# Mutations in a minibinder against a Mucilaginibacter dehydratase

A histidine in a glycine-histidine-phenylalanine-proline motif marked one side of the site on 3-hydroxyacyl-[acyl-carrier-protein] dehydratase from Mucilaginibacter, an enzyme of fatty acid synthesis. The starting design, a 65-residue minibinder, met this site mainly with its third helix. Binding was never measured; every structure and outcome here came from a predictive model.

Target sequence, possibly one domain of the protein: MLQESFFQFTTPQTDGNTSTTTIALNAAHQIFEGHFPGQPVVPGVCMMQMVKEVLENIIGTKTKLVKAGDMKFLAILNPQVNHTADMQITCIANDDDTLKVDAAIRHEGTIFFKFKGVFKK

Starting binder: DEEEEDAFEFFRRFLQFVLYNPGENYEEMEKLFKELQNKDLSDNQKKFVKFIKKVYKELFFGEEQ

Each mutant was built on and compared with the template, meaning the best design up to that point. All mutations were in the binder.

## Mutant 1: p.Ile52Tyr

Ile52, in the binder's third helix, lay against target Pro43 and Val45. The calculation had no real preference between mutant and template, so isoleucine stayed. Tyrosine reached the same residues, suggesting that a ring could cover this nonpolar patch too. Elsewhere, binder Pro22 lost touch with target Met71, and binder Glu58 with target Gln49.

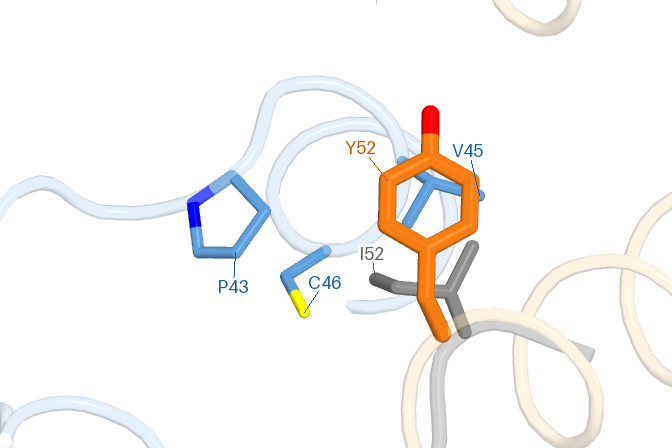
The p.Ile52Tyr mutation beside target Pro43, Val45 and Cys46, with the old side chain gray, the new one orange and target residues blue. Throughout, dashed lines are the polar contacts of just the one model drawn; the description keeps to bonds found in a majority of the models.

## Mutant 2: p.Leu19Gln + p.Glu58Met + p.Phe61Thr

Leu19, in the first helix, only grazed target Gly44 and Phe73. In the third helix, Glu58 touched target Met1 and Gln49 and formed a salt bridge with Lys52, while Phe61 brushed target Lys64. This mutant was a better predicted binder and became the template.

Gln19 rested against target Pro43 and hydrogen-bonded to the Gly44 backbone, which a leucine side chain cannot do. Met58 kept the Met1 and Gln49 contacts and traded the salt bridge for a hydrogen bond from its backbone to target Lys52. Thr61 remained marginal. New hydrogen bonds also joined the backbones of binder Val18 and target Val45, and the binder Leu59 backbone to target Gln49. These bonds plausibly seated the binder more precisely, though no single mutation could be credited.

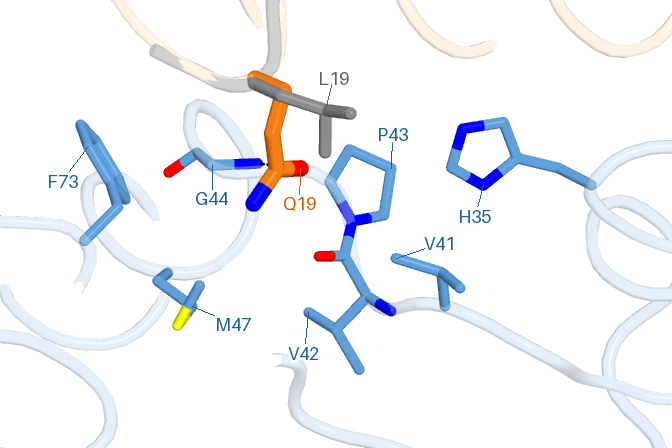
The p.Leu19Gln mutation among target His35, Pro43, Gly44 and Phe73.

## Mutant 3: p.Ile52Ser + p.Gln65Arg

In the new template Ile52 leaned on target Pro43, and Gln65, the binder's last residue, skimmed target Met1. The calculation disfavored the pair, and it was dropped. Neither new residue held a lasting contact, and binder Gln19 came away from target Pro43. Serine was probably too small and polar for a patch that isoleucine and tyrosine had both covered, although the arginine may have contributed.

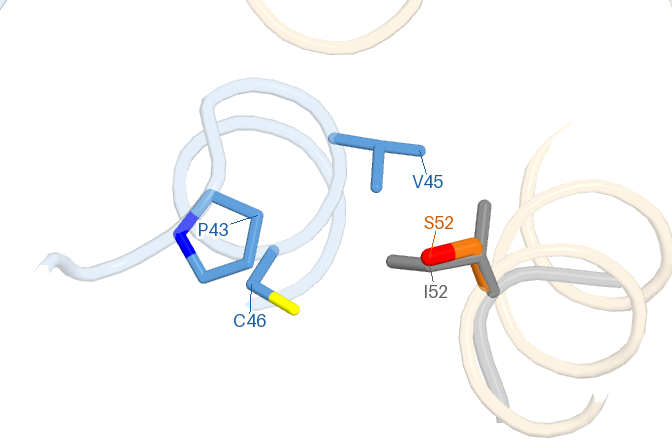
The p.Ile52Ser mutation near target Pro43, Val45 and Cys46.

## Mutant 4: p.Gln19Val + p.Phe60Leu

Gln19 touched target Pro43 and bonded to the Gly44 backbone; Phe60, in the third helix, lay on target Leu65. The result was a poorer predicted binder, and the template stood.

In a shifted pose, Val19 met target Gly44, Val45, Met48, Met71 and Phe73, while Leu60 only grazed Lys64 and Leu65. Binder Val18 lost its backbone bond, and binder Tyr20 and Pro22 left target Phe73. Valine's broader nonpolar contact apparently did not repay the lost hydrogen bonds and looser packing elsewhere.

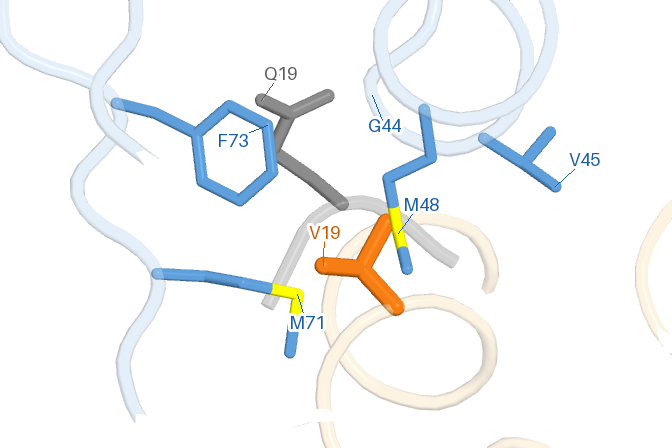
The p.Gln19Val mutation with target Gly44, Val45, Met48, Met71 and Phe73, the old binder overlaid on the new pose.

## Mutant 5: p.Pro22Thr + p.Leu59Phe + p.Phe60Trp

Pro22, in the loop after the first helix, nestled against target Val45, Met48, Met71 and Phe73. Leu59 touched target Met48, Lys52 and Leu65, and its backbone bonded to Gln49 and the Leu65 backbone. Phe60 also covered Leu65. This combination was strongly disfavored by the calculation and discarded.

Thr22 kept only a faint contact with target Met71. Phe59 reached further, to target Phe115 and Phe119, and Trp60 to Ala68, but the backbone bonds to target Leu65 and Val45 disappeared. The larger rings may have propped the backbones apart while the loop lost its nonpolar anchor.

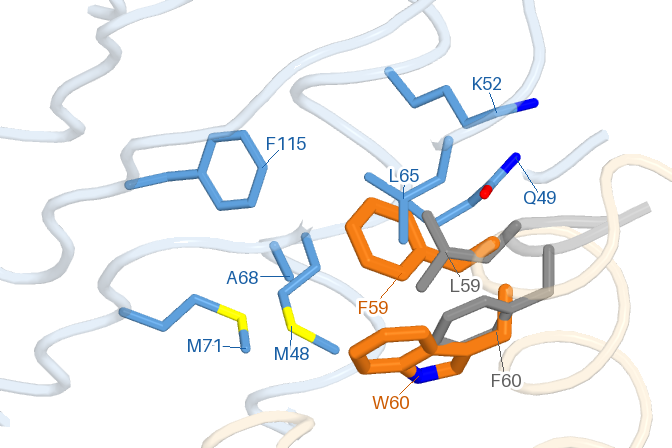
The p.Leu59Phe and p.Phe60Trp mutations near target Met48, Lys52, Leu65, Ala68 and Phe115.

## Mutant 6: p.Phe60Met + p.Thr61Trp + p.Gly62Trp

Phe60 rested on target Leu65, Thr61 brushed Lys64, and Gly62, just past the third helix, lay loosely by target Lys52, Thr63 and Lys64. A far poorer predicted binder resulted and was set aside. The model could not place it reliably, so its contacts were uninformative. Adjacent tryptophans may have crowded the helix end, where glycine allows a tight turn.

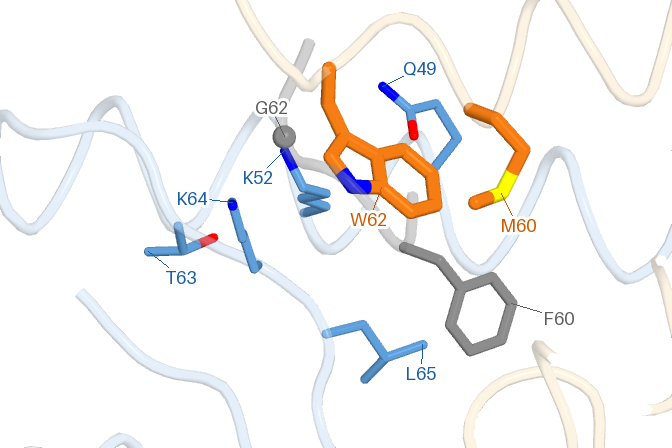
The p.Gly62Trp and p.Phe60Met mutations near target Lys52, Thr63, Lys64 and Leu65.

## Mutant 7: p.Leu32Ile

Leu32 sat in the second helix, without lasting contact with the target. The calculation favored this mutant, which became the template. Ile32 also stayed off the interface, so contacts did not explain the gain; altered packing within the binder was one possibility.

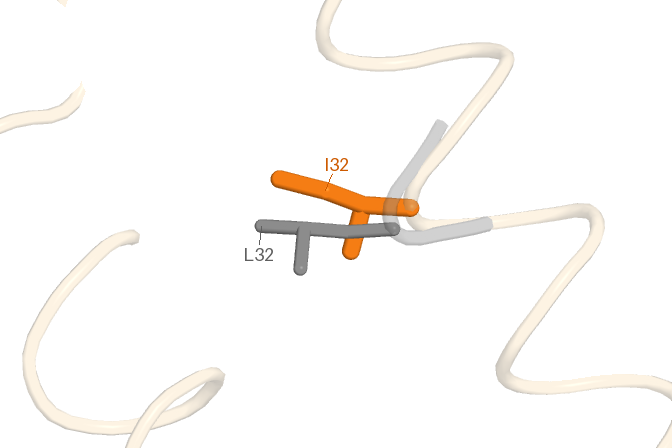
The p.Leu32Ile mutation, with no target residue near enough to draw.

## Mutant 8: p.Phe60Tyr

The ring of Phe60 lay against target Leu65. Predicted binding was essentially unchanged, and phenylalanine was retained. Tyrosine made the same contact, and its hydroxyl appeared to add nothing.

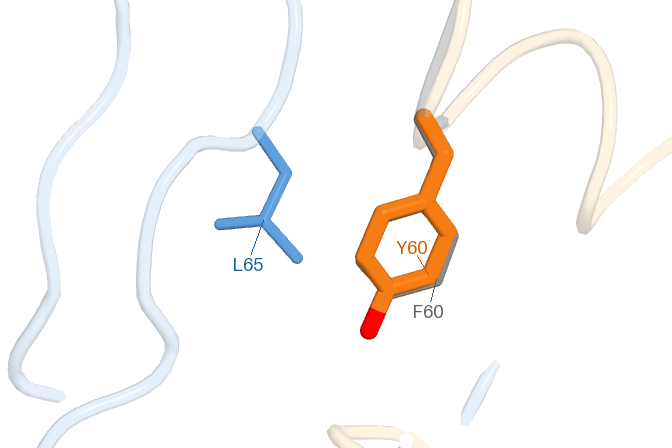
The p.Phe60Tyr mutation beside target Leu65.

## Mutant 9: p.Glu9Arg + p.Asp40Pro

Neither Glu9, in the first helix, nor Asp40, in the loop before the third, engaged the target. Together the mutations gave a better predicted binder and were carried forward. The new residues were also out of contact, leaving no explanation at the interface. Proline may have stiffened the loop, or the reduced negative charge may have helped.

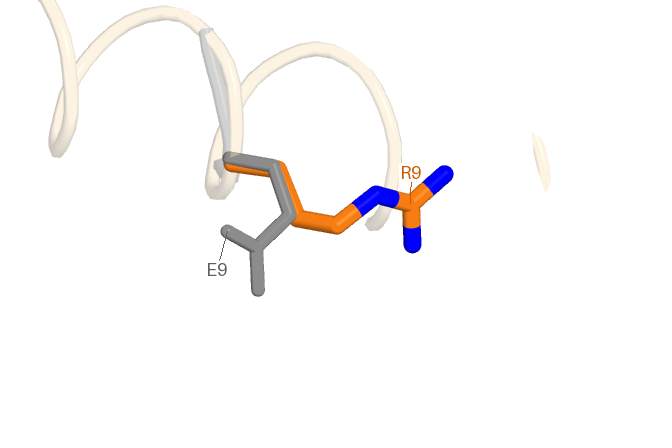
The p.Glu9Arg mutation, with no target residue within drawing range.

## Mutant 10: p.Phe14Leu + p.Phe60Tyr + p.Glu64Asp

Phe14, in the first helix, had no regular target partner, and Phe60 touched target Leu65. Glu64, in the binder's tail, lay against target Met1, hydrogen-bonded to its backbone and formed a salt bridge with target Lys62. The mutant was disfavored by the calculation and not kept.

Leu14 stayed out of contact, Tyr60 held Leu65, and Asp64 kept the salt bridge but lost the hydrogen bond. Binder Lys47 gained a salt bridge with target Glu33, yet binder Gln19, Tyr20 and Ile52 lost their packing with target Pro43, Phe73 and Val45, respectively. The smaller residue at binder position 14 may have changed how the helices sat together.

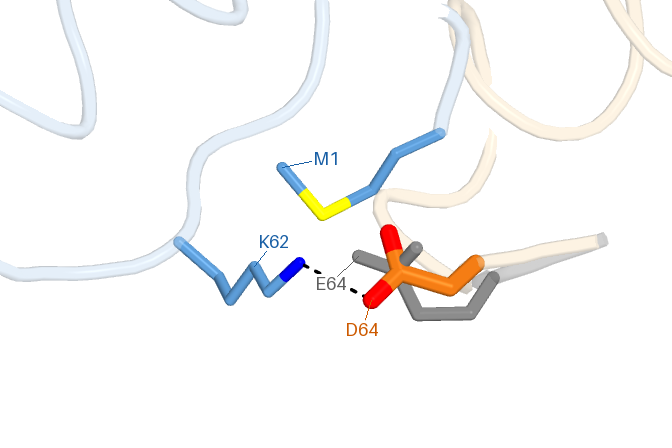
The p.Glu64Asp mutation with target Met1 and Lys62.

## Mutant 11: p.Phe60Tyr

Phe60 still rested on target Leu65 in the template that now carried Arg9 and Pro40. The mutant was neither favored nor disfavored by the calculation, and the template remained. Tyrosine again preserved the contact, making it an unlikely sole cause of the previous mutant's decline.

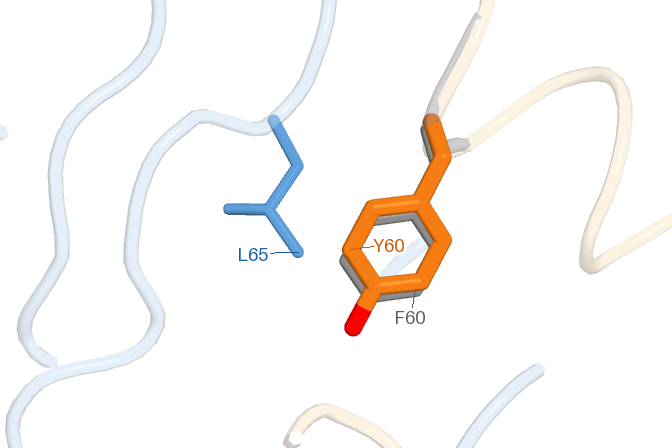
The p.Phe60Tyr mutation next to target Leu65.

## Mutant 12: p.Val18Leu

Val18, in the first helix, shared a backbone-to-backbone hydrogen bond with target Val45. The leucine version was a much poorer predicted binder and was rejected.

Leu18 had no persistent target contact. Binder Gln19 lost both Pro43 and its bond to Gly44 on the target, and binder Tyr20 left target Phe73. Leucine has the same backbone groups as valine, so its longer side chain probably displaced this whole stretch of the binder.

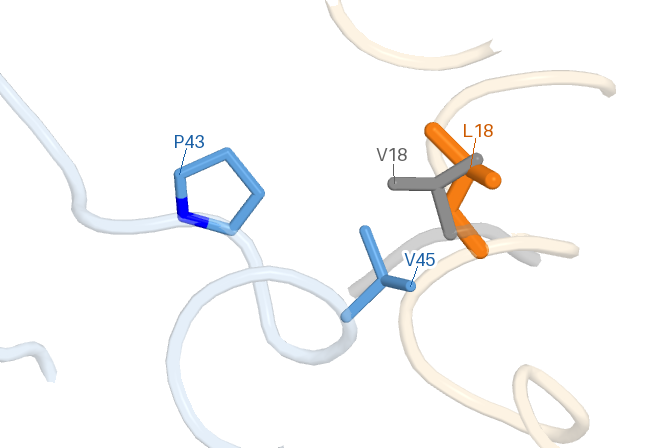
The p.Val18Leu mutation near target Pro43 and Val45.

## Mutant 13: p.Glu64Asp

Glu64 linked the binder's tail to target Met1 and Lys62. As a predicted binder, the mutant was about level with the template, which was kept. The shorter Asp64 merely brushed Met1, without the hydrogen bond or salt bridge, so these tail contacts seemed dispensable. That pointed to p.Phe14Leu, alone or in combination, as the likely problem in mutant 10.

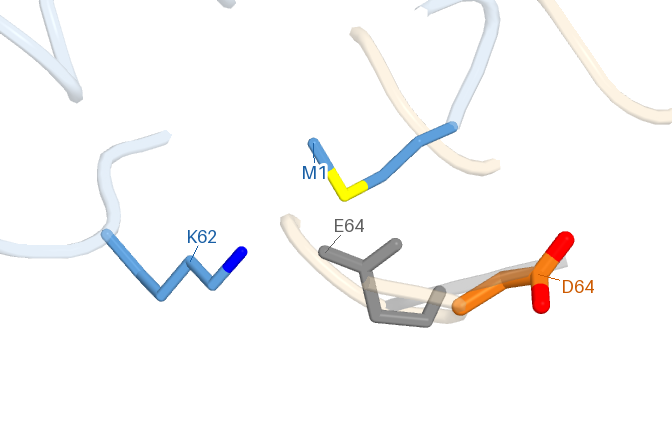
The p.Glu64Asp mutation beside target Met1 and Lys62.

## Mutant 14: p.Phe48Leu + p.Phe51Ile + p.Thr61Val

In the third helix, Phe48 fitted against target Ile31, His35 and Pro43, and Phe51 against Leu2, Phe6, His29, Ile31 and Cys46. Thr61 skirted target Lys64. The calculation heavily disfavored this set, and it went no further.

Leu48 touched target Ile31, Gly34 and His35 but missed Pro43. Ile51 reached only Gln30 and Ile31, and Val61 remained peripheral. The smaller aliphatic side chains probably left empty space that the rings had filled.

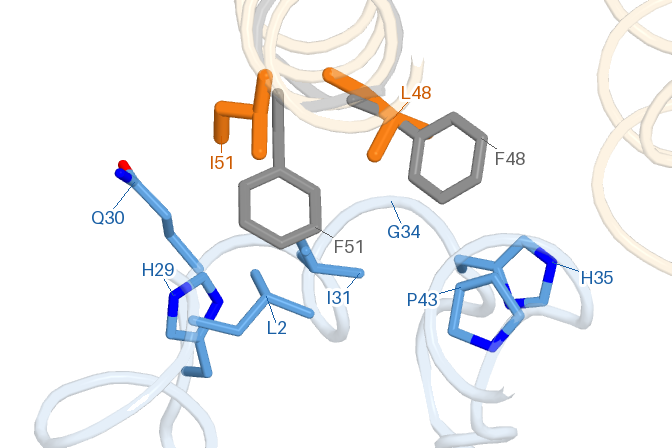
The p.Phe51Ile and p.Phe48Leu mutations among target Leu2, His29, Ile31, His35 and Pro43.

## Mutant 15: p.Gln19Ile + p.Phe51Leu + p.Val55Glu

Gln19 bonded to the target Gly44 backbone, Phe51 occupied the pocket around target Phe6 and Ile31, and Val55, in the third helix, touched target Val45 and Gln49. This was a far poorer predicted binder, so the template held. No trustworthy arrangement of the complex emerged. Losing a hydrogen-bonding amide, shrinking a ring and placing a charge against target Val45 could each have contributed.

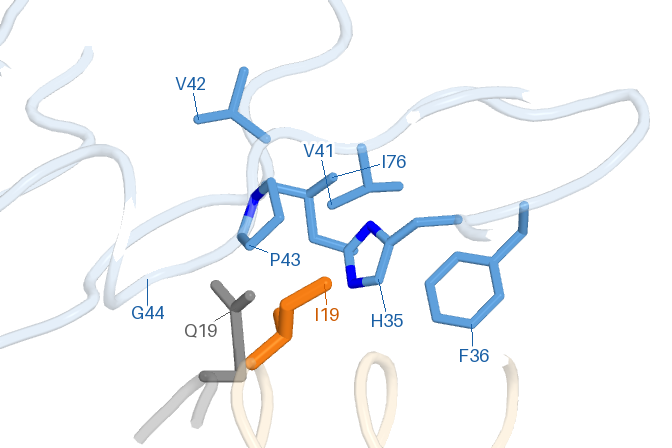
The p.Gln19Ile mutation near target His35, Phe36, Pro43 and Gly44.

## Mutant 16: p.Tyr56His

Tyr56, in the third helix, covered target Val45. Histidine was disfavored by the calculation and not adopted. It made no sustained target contact, probably because its smaller, more polar ring suited the valine surface less well.

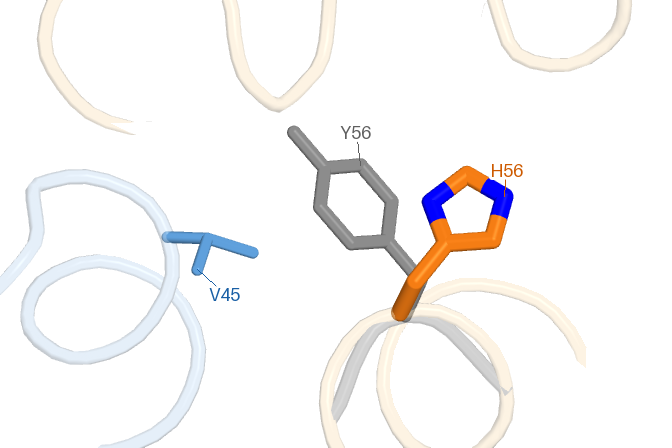
The p.Tyr56His mutation beside target Val45.

## Mutant 17: p.Pro22Thr + p.Gly23Trp + p.Phe48His

Pro22 sat against target Gly44, Val45, Met48, Met71 and Phe73, and its loop neighbor Gly23 grazed Met48, Ala68 and Met71. Phe48 touched target Ile31, His35 and Pro43. The mutant was a much poorer predicted binder and did not replace the template.

Thr22 left the interface, and Trp23 took over much of the proline's patch in a shifted pose. His48 lost target Pro43. Binder Gln19 gained a hydrogen bond to target His35, but binder Val18 lost its backbone bond and binder Tyr20 lost target Phe73. Tryptophan seemed to fill the patch at the cost of the surrounding fit, though its effect was not isolated.

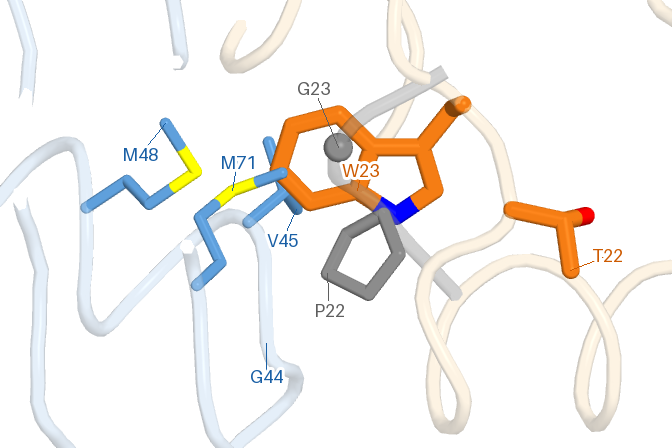
The p.Gly23Trp and p.Pro22Thr mutations with target Gly44, Val45, Met48 and Met71, the old binder overlaid on the new pose.

## The final design and what the target wants

The best design was mutant 9, carrying p.Glu9Arg + p.Leu19Gln + p.Leu32Ile + p.Asp40Pro + p.Glu58Met + p.Phe61Thr. It was a far better predicted binder than the starting design, and its interface was modelled with confidence.

Final binder: DEEEEDAFRFFRRFLQFVQYNPGENYEEMEKIFKELQNKPLSDNQKKFVKFIKKVYKMLFTGEEQ

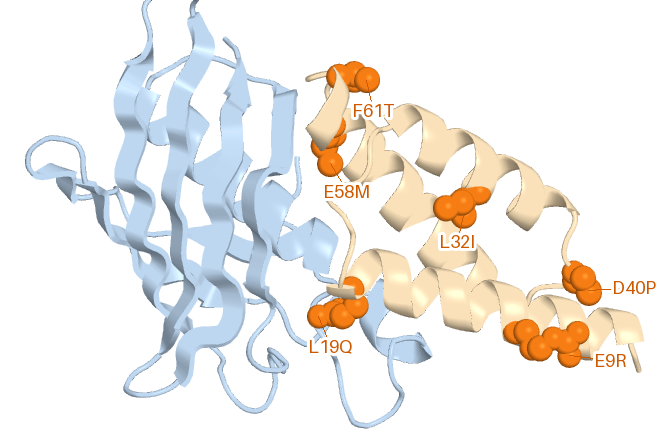
The final complex, with the target pale blue, the binder pale orange and side chains that differ from the start as orange spheres.

The predictions favored close backbone contact at target Gly44 and Val45, surrounded by nonpolar packing. On the binder, that meant a compact valine at 18, a hydrogen-bonding glutamine at 19, and proline at 22 against target Met48, Met71 and Phe73. In the third helix, they favored phenylalanines at 48 and 51 around target Ile31, a sizeable hydrophobic residue at 52, and valine at 55 and tyrosine at 56 over target Val45. Leucine at 59 allowed backbone pairing with target Leu65, and either phenylalanine or tyrosine served at 60. Apart from positions 18 and 56 and the neutral swaps at 52 and 60, these preferences rested on combined mutations.

The calculation disfavored extra bulk at binder position 18 and histidine at 56, as well as combinations that shrank the aromatic anchors, put polar residues on nonpolar patches or crowded the helix ends with tryptophan. New contacts did not make up for lost backbone hydrogen bonds, the tail's salt bridge appeared optional, and some predicted gains came from positions that never touched the target.